Fitting a minibinder to the acetyltransferase SA2342

A phenylalanine sat in a loop between helices on our target, the putative acetyltransferase SA2342 from Bacillota. Around it ran a largely hydrophobic surface, with a lysine and an arginine offering charge. Facing it was a minibinder of 75 residues. Every structure and binding effect here came from computation, and none was measured.

The target sequence: MNVLKRIKKQIVLGLVNSVFQGTHAFGIKRTLLNCCEGIQIGMGTKIVTPIHVPGVSSLEIGENCWIGRDFSLEGNGKVHIGSNCDLAPAIVCVTGSHEIGDYNRRAGEGYNSGIGIGDGSWLGTRTIILPGIDIGKAVVIGAGSVVTKNLAEGSVYVGNPAKLMRKL

The starting binder: GKYKVIIKGKLSSDDGEEAYILEVEDEDGEVFSGVIPADADITDIANIKRIRFDPPFLELFEDLDVEYIDEVVDI

A model of the two together, with the target as the first chain:
Amino acid sequence: MNVLKRIKKQIVLGLVNSVFQGTHAFGIKRTLLNCCEGIQIGMGTKIVTPIHVPGVSSLEIGENCWIGRDFSLEGNGKVHIGSNCDLAPAIVCVTGSHEIGDYNRRAGEGYNSGIGIGDGSWLGTRTIILPGIDIGKAVVIGAGSVVTKNLAEGSVYVGNPAKLMRKL
Amino acid sequence: GKYKVIIKGKLSSDDGEEAYILEVEDEDGEVFSGVIPADADITDIANIKRIRFDPPFLELFEDLDVEYIDEVVDI
Repeated sequence: MNVLKRIKKQIVLGLVNSVFQGTHAFGIKRTLLNCCEGIQIGMGTKIVTPIHVPGVSSLEIGENCWIGRDFSLEGNGKVHIGSNCDLAPAIVCVTGSHEIGDYNRRAGEGYNSGIGIGDGSWLGTRTIILPGIDIGKAVVIGAGSVVTKNLAEGSVYVGNPAKLMRKL
Repeated sequence: GKYKVIIKGKLSSDDGEEAYILEVEDEDGEVFSGVIPADADITDIANIKRIRFDPPFLELFEDLDVEYIDEVVDI
């Protein structure tokens, strides 16, 4: 991403997180976000801002989603969210991590690994998703959960770490 | 008033929402670009988000459907 594209993204994020902050101007916000390299927001998707999508990271969201306030993509990886998803406030997608280093510095070599969330999924407030996780279609995640392993479609997961509560 | 505002263009979304792209001369004579939702009170300077960028703001958004206007409002 060149300097002008990074500046454009910073300007757009500044606008959607200030002048257009909150539960309004959904069409304008989607239009502005879609002019940023690495961001693709499908028709009908409503994003409640503020939203955090840093630097060279990428975010792809399908159609007709509700993205609650304070969605955060951490790191420089890729996050894909399908269509018909409902994300409650303060969902965190962690795409960056470190290899475990030695005794002198535990945060070793840095890396990024993407996250996928399947169509029709419903994520409760303050869910945290770790790097490299694939969440299947039509998954329900209870509030405050920490997702450390891939989640099978059509199921309810809760807790830290998130564990299968029941199949739907 | 304290500010001279020029409406340079109008940005429209596919669901009919609109915002204005502005040039604003402030009370010190400095000119900057700004953006405001079309339904916000343009006479209230607090509603205008200032863009601090050297190239013309409209060039960053040339891939959007912007209607050019060029209308002056004193505030």

That phenylalanine was the target's F20. The binder laid its strands against F20 and the target's L15, V19 and I28, while a helix and nearby loops met the target's K8, I11 and C35. Each variant was made from the best binder so far, which I'll call the template, and was compared with it.

We began with K4R, E59L and D70V, at binder positions that had no steady target contact. One would have expected this variant to bind more weakly than the template. It could not be placed on the target with confidence, and the contacts did not explain why.

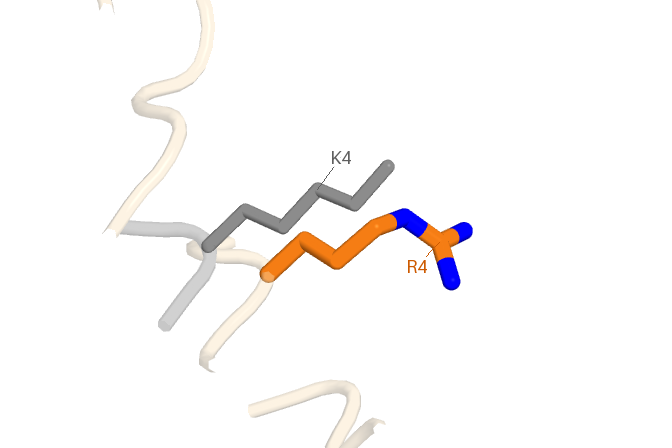
K4R, with no target residue near enough to draw; close-ups show the old side chain in gray, the new in orange and target residues in blue. The close-ups each come from a single predicted structure, whose polar contacts are dashed; the discussion ignores those that don't recur across predictions.

Next came E18M, D63P and L64F. Binder E18 grazed the target's I28, D63 formed a salt bridge with its K8, and L64 rested on its C35. Predicted affinity was compromised, and the pose was uncertain. Proline cannot make that salt bridge, which may have mattered, but three substitutions shared the result.

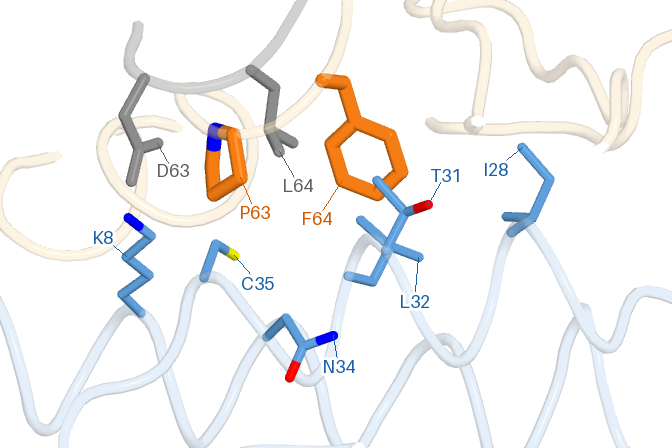
L64F and D63P overlaid on the template's pose, near target K8, T31, L32 and C35.

L64V changed only the leucine lying against the target's C35. Honestly, it looked like a step backward in the prediction. No reliable pose emerged, so I can only suggest that the shorter, branched valine fitted this spot less well.

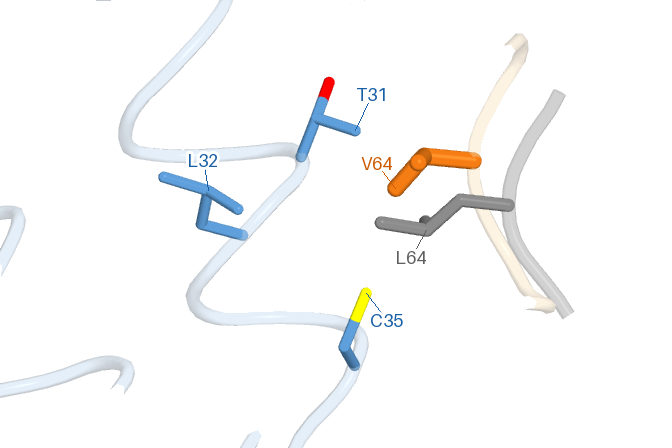
L64V beside target T31, L32 and C35.

S13H replaced a strand serine tucked against the target's G27 and I28. We would have expected weaker binding here, and the model settled on no trustworthy arrangement. Glycine lets a partner come close to the backbone, and a histidine ring probably needed more room than there was.

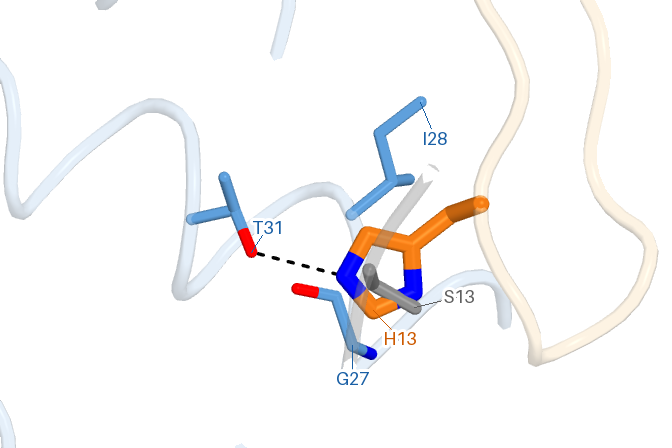
S13H beside target G27, I28 and T31.

S13A then came with I36M and F53Y. Besides that same serine, these replaced an isoleucine brushing the target's V19 and a phenylalanine against its I7 and I11. Predicted affinity was greatly improved, and this became the template.

Binder A13 and Y53 kept their predecessors' packing, Y53 added a hydrogen bond to the target's Q10, and M36 lightly touched its F20. Binder E17 lost hydrogen bonds to the backbone of target F26 and G27. A small nonpolar group and a well-placed hydroxyl were both plausible benefits, but no substitution could take the credit alone.

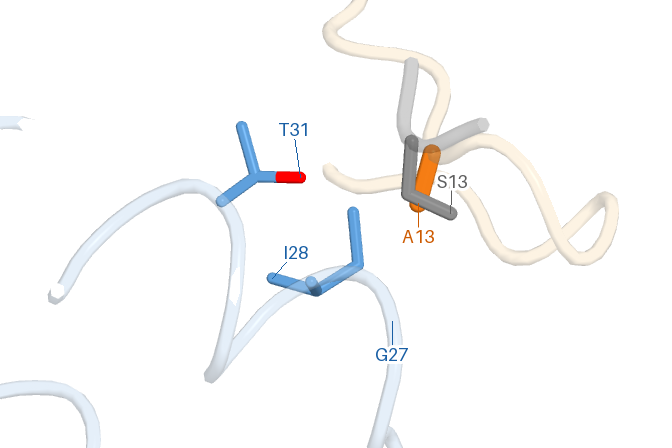
S13A beside target G27, I28 and T31.

V35A trimmed a strand valine that lay on the target's L15 and F20. In the model, this looked like a long step backward. Alanine still reached both partners, and binder E17 regained its lost hydrogen bonds. I would infer that a lone methyl group filled this hydrophobic spot too poorly for those bonds to compensate.

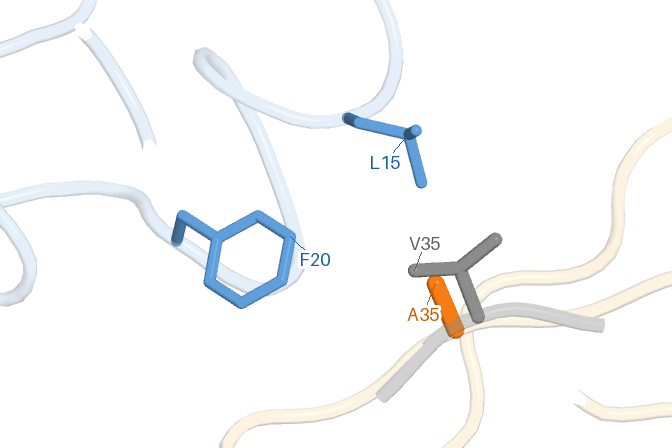
V35A beside target L15 and F20.

A19K and K49R were tried together. Binder A19 sat against the target's F20 and I28, and K49 stretched along its G14, L15 and V19. One would have expected this variant to bind far more weakly. Its placement was doubtful; a long, charged lysine among hydrophobic groups was a likely culprit, though the arginine could have contributed.

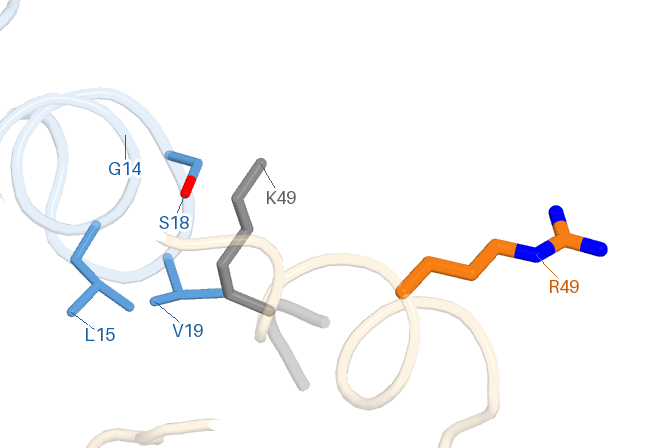
K49R overlaid on the template's pose, near target G14, L15, S18 and V19.

A13S and Y53T put serine back against the target's G27 and I28 and removed the ring that met its I7, Q10 and I11. Predicted affinity was severely compromised. The serine kept the alanine's contacts, while T53 touched the target's I11 and L15 but neither I7 nor Q10. Binder K49 also left target L15 and V19, and L11 left target I28, so the smaller side chain at 53 may have let the binder shift.

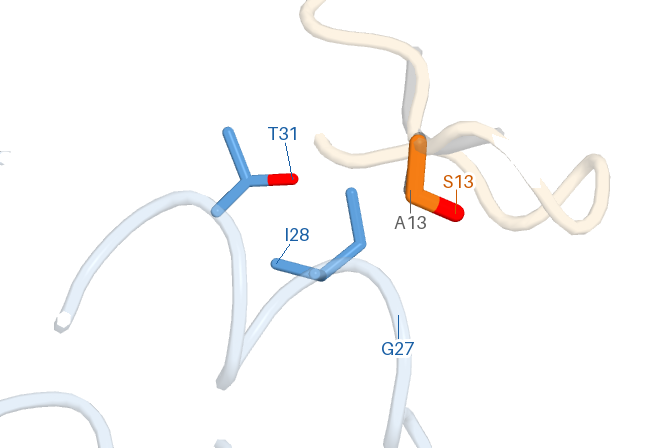
A13S beside target G27, I28 and T31.

P55I replaced a loop proline that had no lasting contact with the target. Frankly, the prediction looked like an improvement, and I55 joined the template. The isoleucine only skimmed the target's L4, which explained little. Extra hydrophobic surface or a freer loop backbone might have helped.

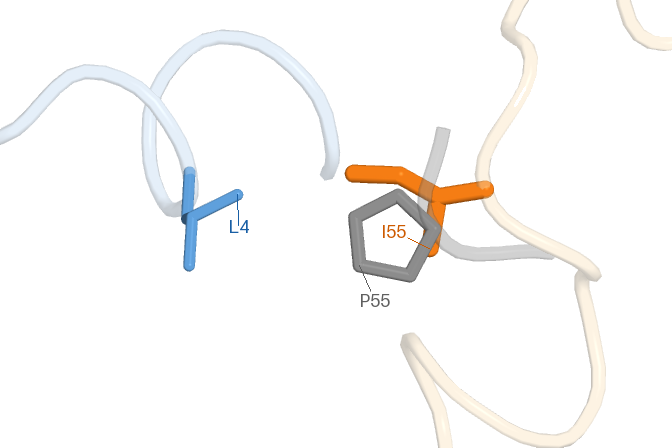
P55I beside target L4.

E18F, A19L and Y53V followed. Binder E18 skimmed the target's I28, A19 met its F20 and I28, and Y53 met its I7, Q10 and I11. We would have expected much weaker binding. F18 still hardly reached target I28, L19 kept only target F20, and V53 only target I11. Binder L11 lost target I28 and L32, and V35 lost target F20. Perhaps the leucine propped the surfaces apart, although losing the tyrosine could also have been costly.

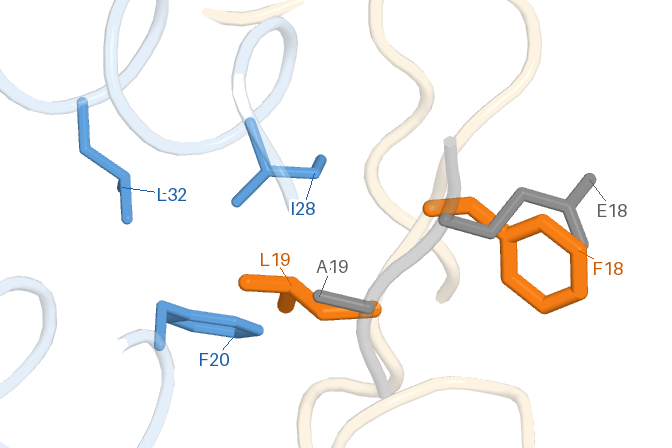
A19L and E18F near target F20, I28 and L32.

Then we had L11M, K49Q and L60I. Binder L11 nestled against the target's I28, T31 and L32, K49 against its L15 and V19, and L60 against its K8. Modelled affinity fell sharply. M11 and I60 kept the same partners, but Q49 had no steady contact. Lysine's long carbon stem can serve as hydrophobic packing, and glutamine may have been too short and polar to stand in.

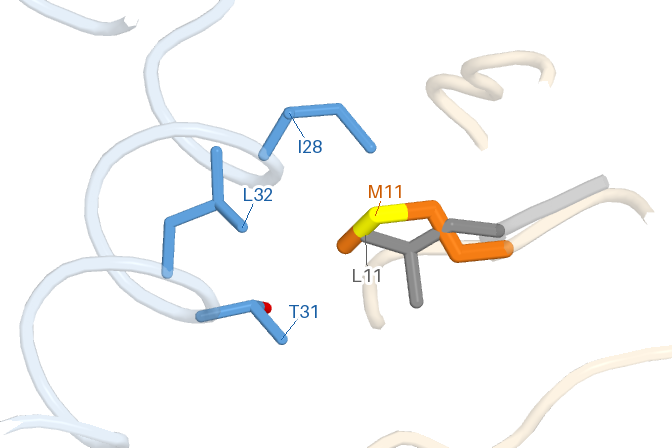
L11M beside target I28, T31 and L32.

I48M and F61K altered a loop residue just touching the target's V19 and a helix residue lodged among its K8, I11, V12 and C35. Honestly, the prediction looked like a major setback, and no dependable pose was found. I suspect the lysine, which put a positive charge in a greasy patch beside the target's own K8, but it was never tested alone.

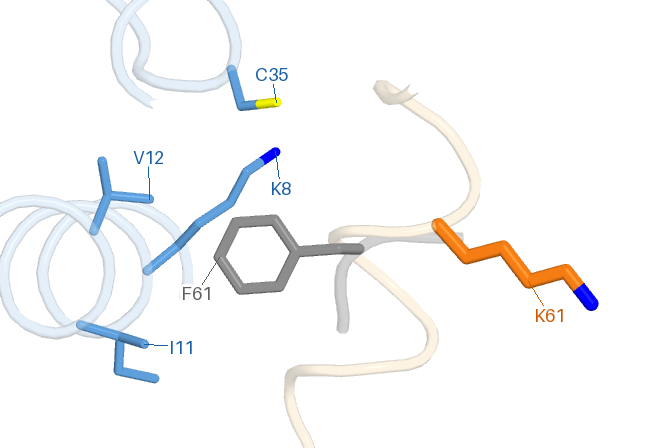
F61K among target K8, I11, V12 and C35.

D14E and F57N changed the aspartate paired with the target's R30 and a helix phenylalanine on its I11. One would have expected far weaker binding than the template's. E14 preserved the salt bridge, whereas N57 made no steady contact. Binder I51 also lost target I11, and K49 lost target L15 and V19. That pointed toward the polar asparagine as a poor cover for a hydrophobic helix.

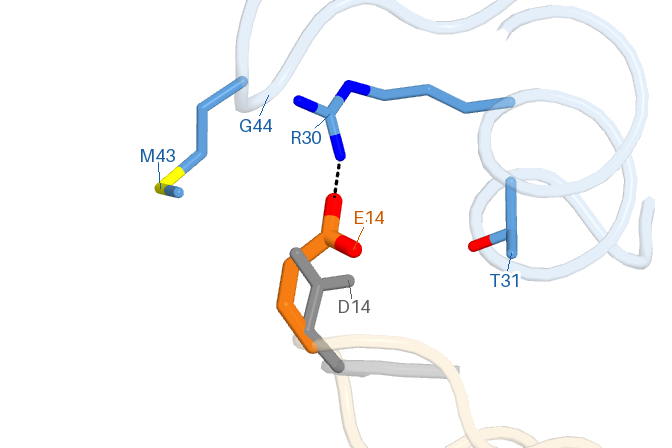
D14E near target R30, T31, M43 and G44.

V35D, P37W and I55E arrived together. Binder V35 lay on the target's L15 and F20, P37 on its V19 and F20, and I55 just reached its L4. Predicted affinity was badly compromised, with no convincing pose. A buried carboxylate and a bulky tryptophan could each have disrupted the fit around target F20.

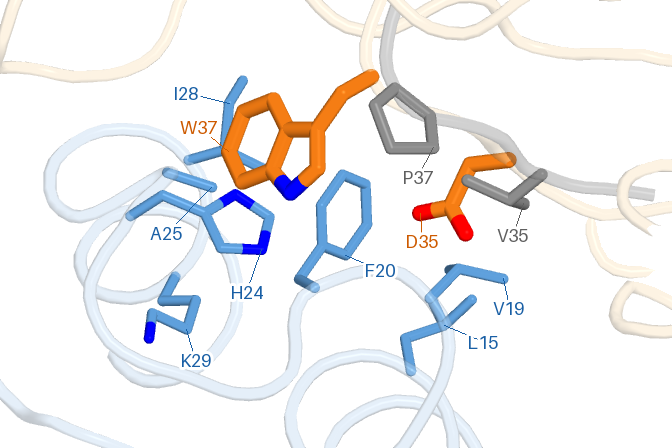
P37W and V35D overlaid on the template's pose, near target L15, V19 and F20.

V35A returned, now in the template carrying I55, again shortening the valine on the target's L15 and F20. It looked like a large step backward in the model. This time alanine held only target L15. Binder K49 gained contact with target S18, and E17 a hydrogen bond to the backbone of target F26, but these apparently could not replace the valine's packing.

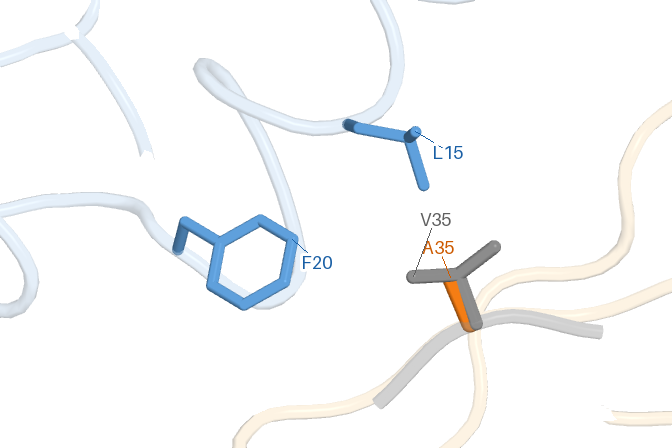
V35A next to target L15 and F20.

R50K and F57L exchanged a strand arginine with no steady target contact and the phenylalanine on the target's I11. We would have expected tighter binding, and both substitutions entered the template. K50 stayed out of contact, and L57 kept target I11. Binder E17 gained hydrogen bonds to the backbone of target F26, G27 and I28, while L11 lost target T31, A19 lost target I28, and Y53 lost target I7.

Leucine may have let the binder settle differently while keeping the spot hydrophobic, though the pair was never separated. The E17 bonds were hardly the whole explanation, since some had also appeared in variants predicted to be much weaker.

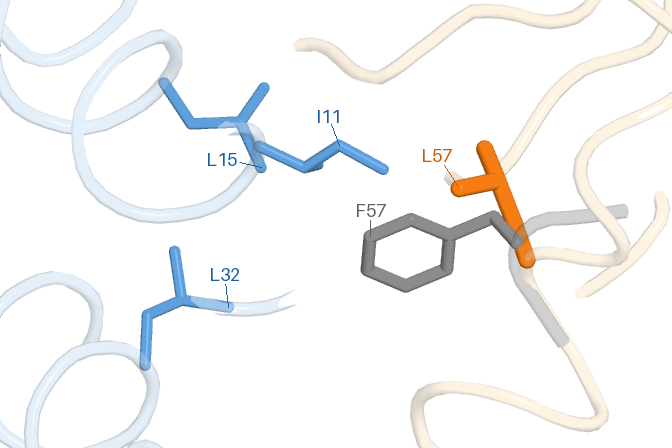
F57L near target I11, L15 and L32.

S12T was combined with V35A, pairing a serine that had no steady target contact with the valine on the target's L15 and F20. Predicted affinity was compromised. T12 made no lasting contact, and A35 touched only target L15, although binder A19 recovered target I28. Thinner packing against target F20 again seemed the likely cost.

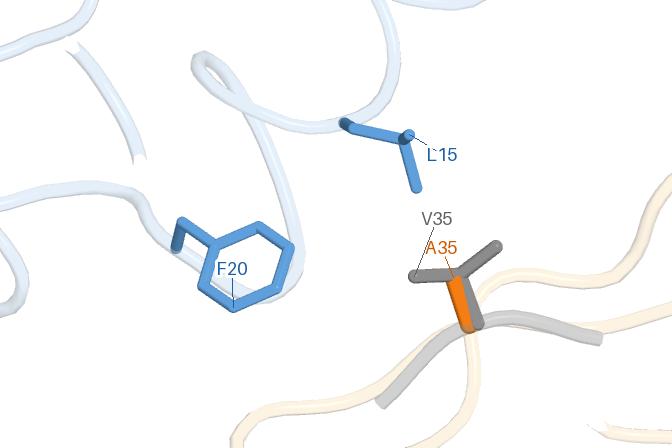
V35A alongside target L15 and F20.

The best design overall therefore carried S13A, I36M, R50K, F53Y, P55I and F57L. It was predicted to bind far better than the starting binder, and its interface was modelled with confidence.

The final binder: GKYKVIIKGKLSADDGEEAYILEVEDEDGEVFSGVMPADADITDIANIKKIRYDIPLLELFEDLDVEYIDEVVDI

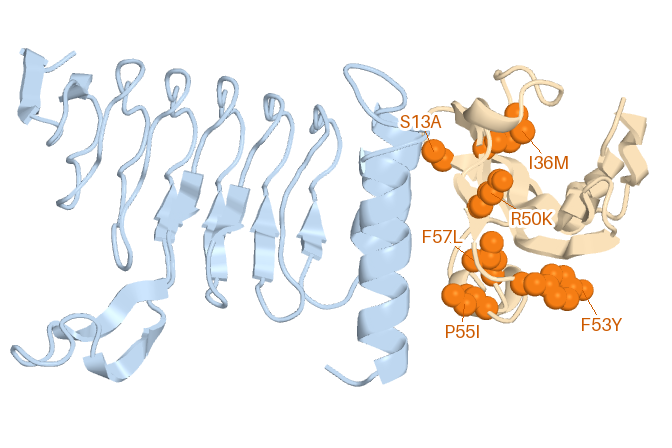
The final complex, with the target in pale blue, the binder in pale orange and side chains that differ from the start as orange spheres.

So what did this target want? The predictions favored well-fitted hydrophobic packing around its F20, from binder A19, V35 and P37, with the stem of K49 along target L15 and V19. The evidence was firmest for valine over alanine at 35. They also favored a small residue at binder 13 against target G27, with L11 covering target I28 and L32.

Over the target's first helix, the favored binder placed nonpolar I51, I55 and L57 on target I11, with L60 on target L4 and K8, and F61 and L64 toward target C35. Tyrosine at 53 accompanied a large predicted gain, though its contacts were not prominent in the final model. Polar groups had specific partners: binder D14 with target R30, D63 with target K8, and E17 with the target backbone from F26 to I28.

The predictions argued against histidine at binder 13 and valine at 64. More tentatively, because these came in combinations, they argued against bulk at 19 or 37, small side chains at 53, replacing the lysine at 49, and charged or polar groups at 35, 57 or 61.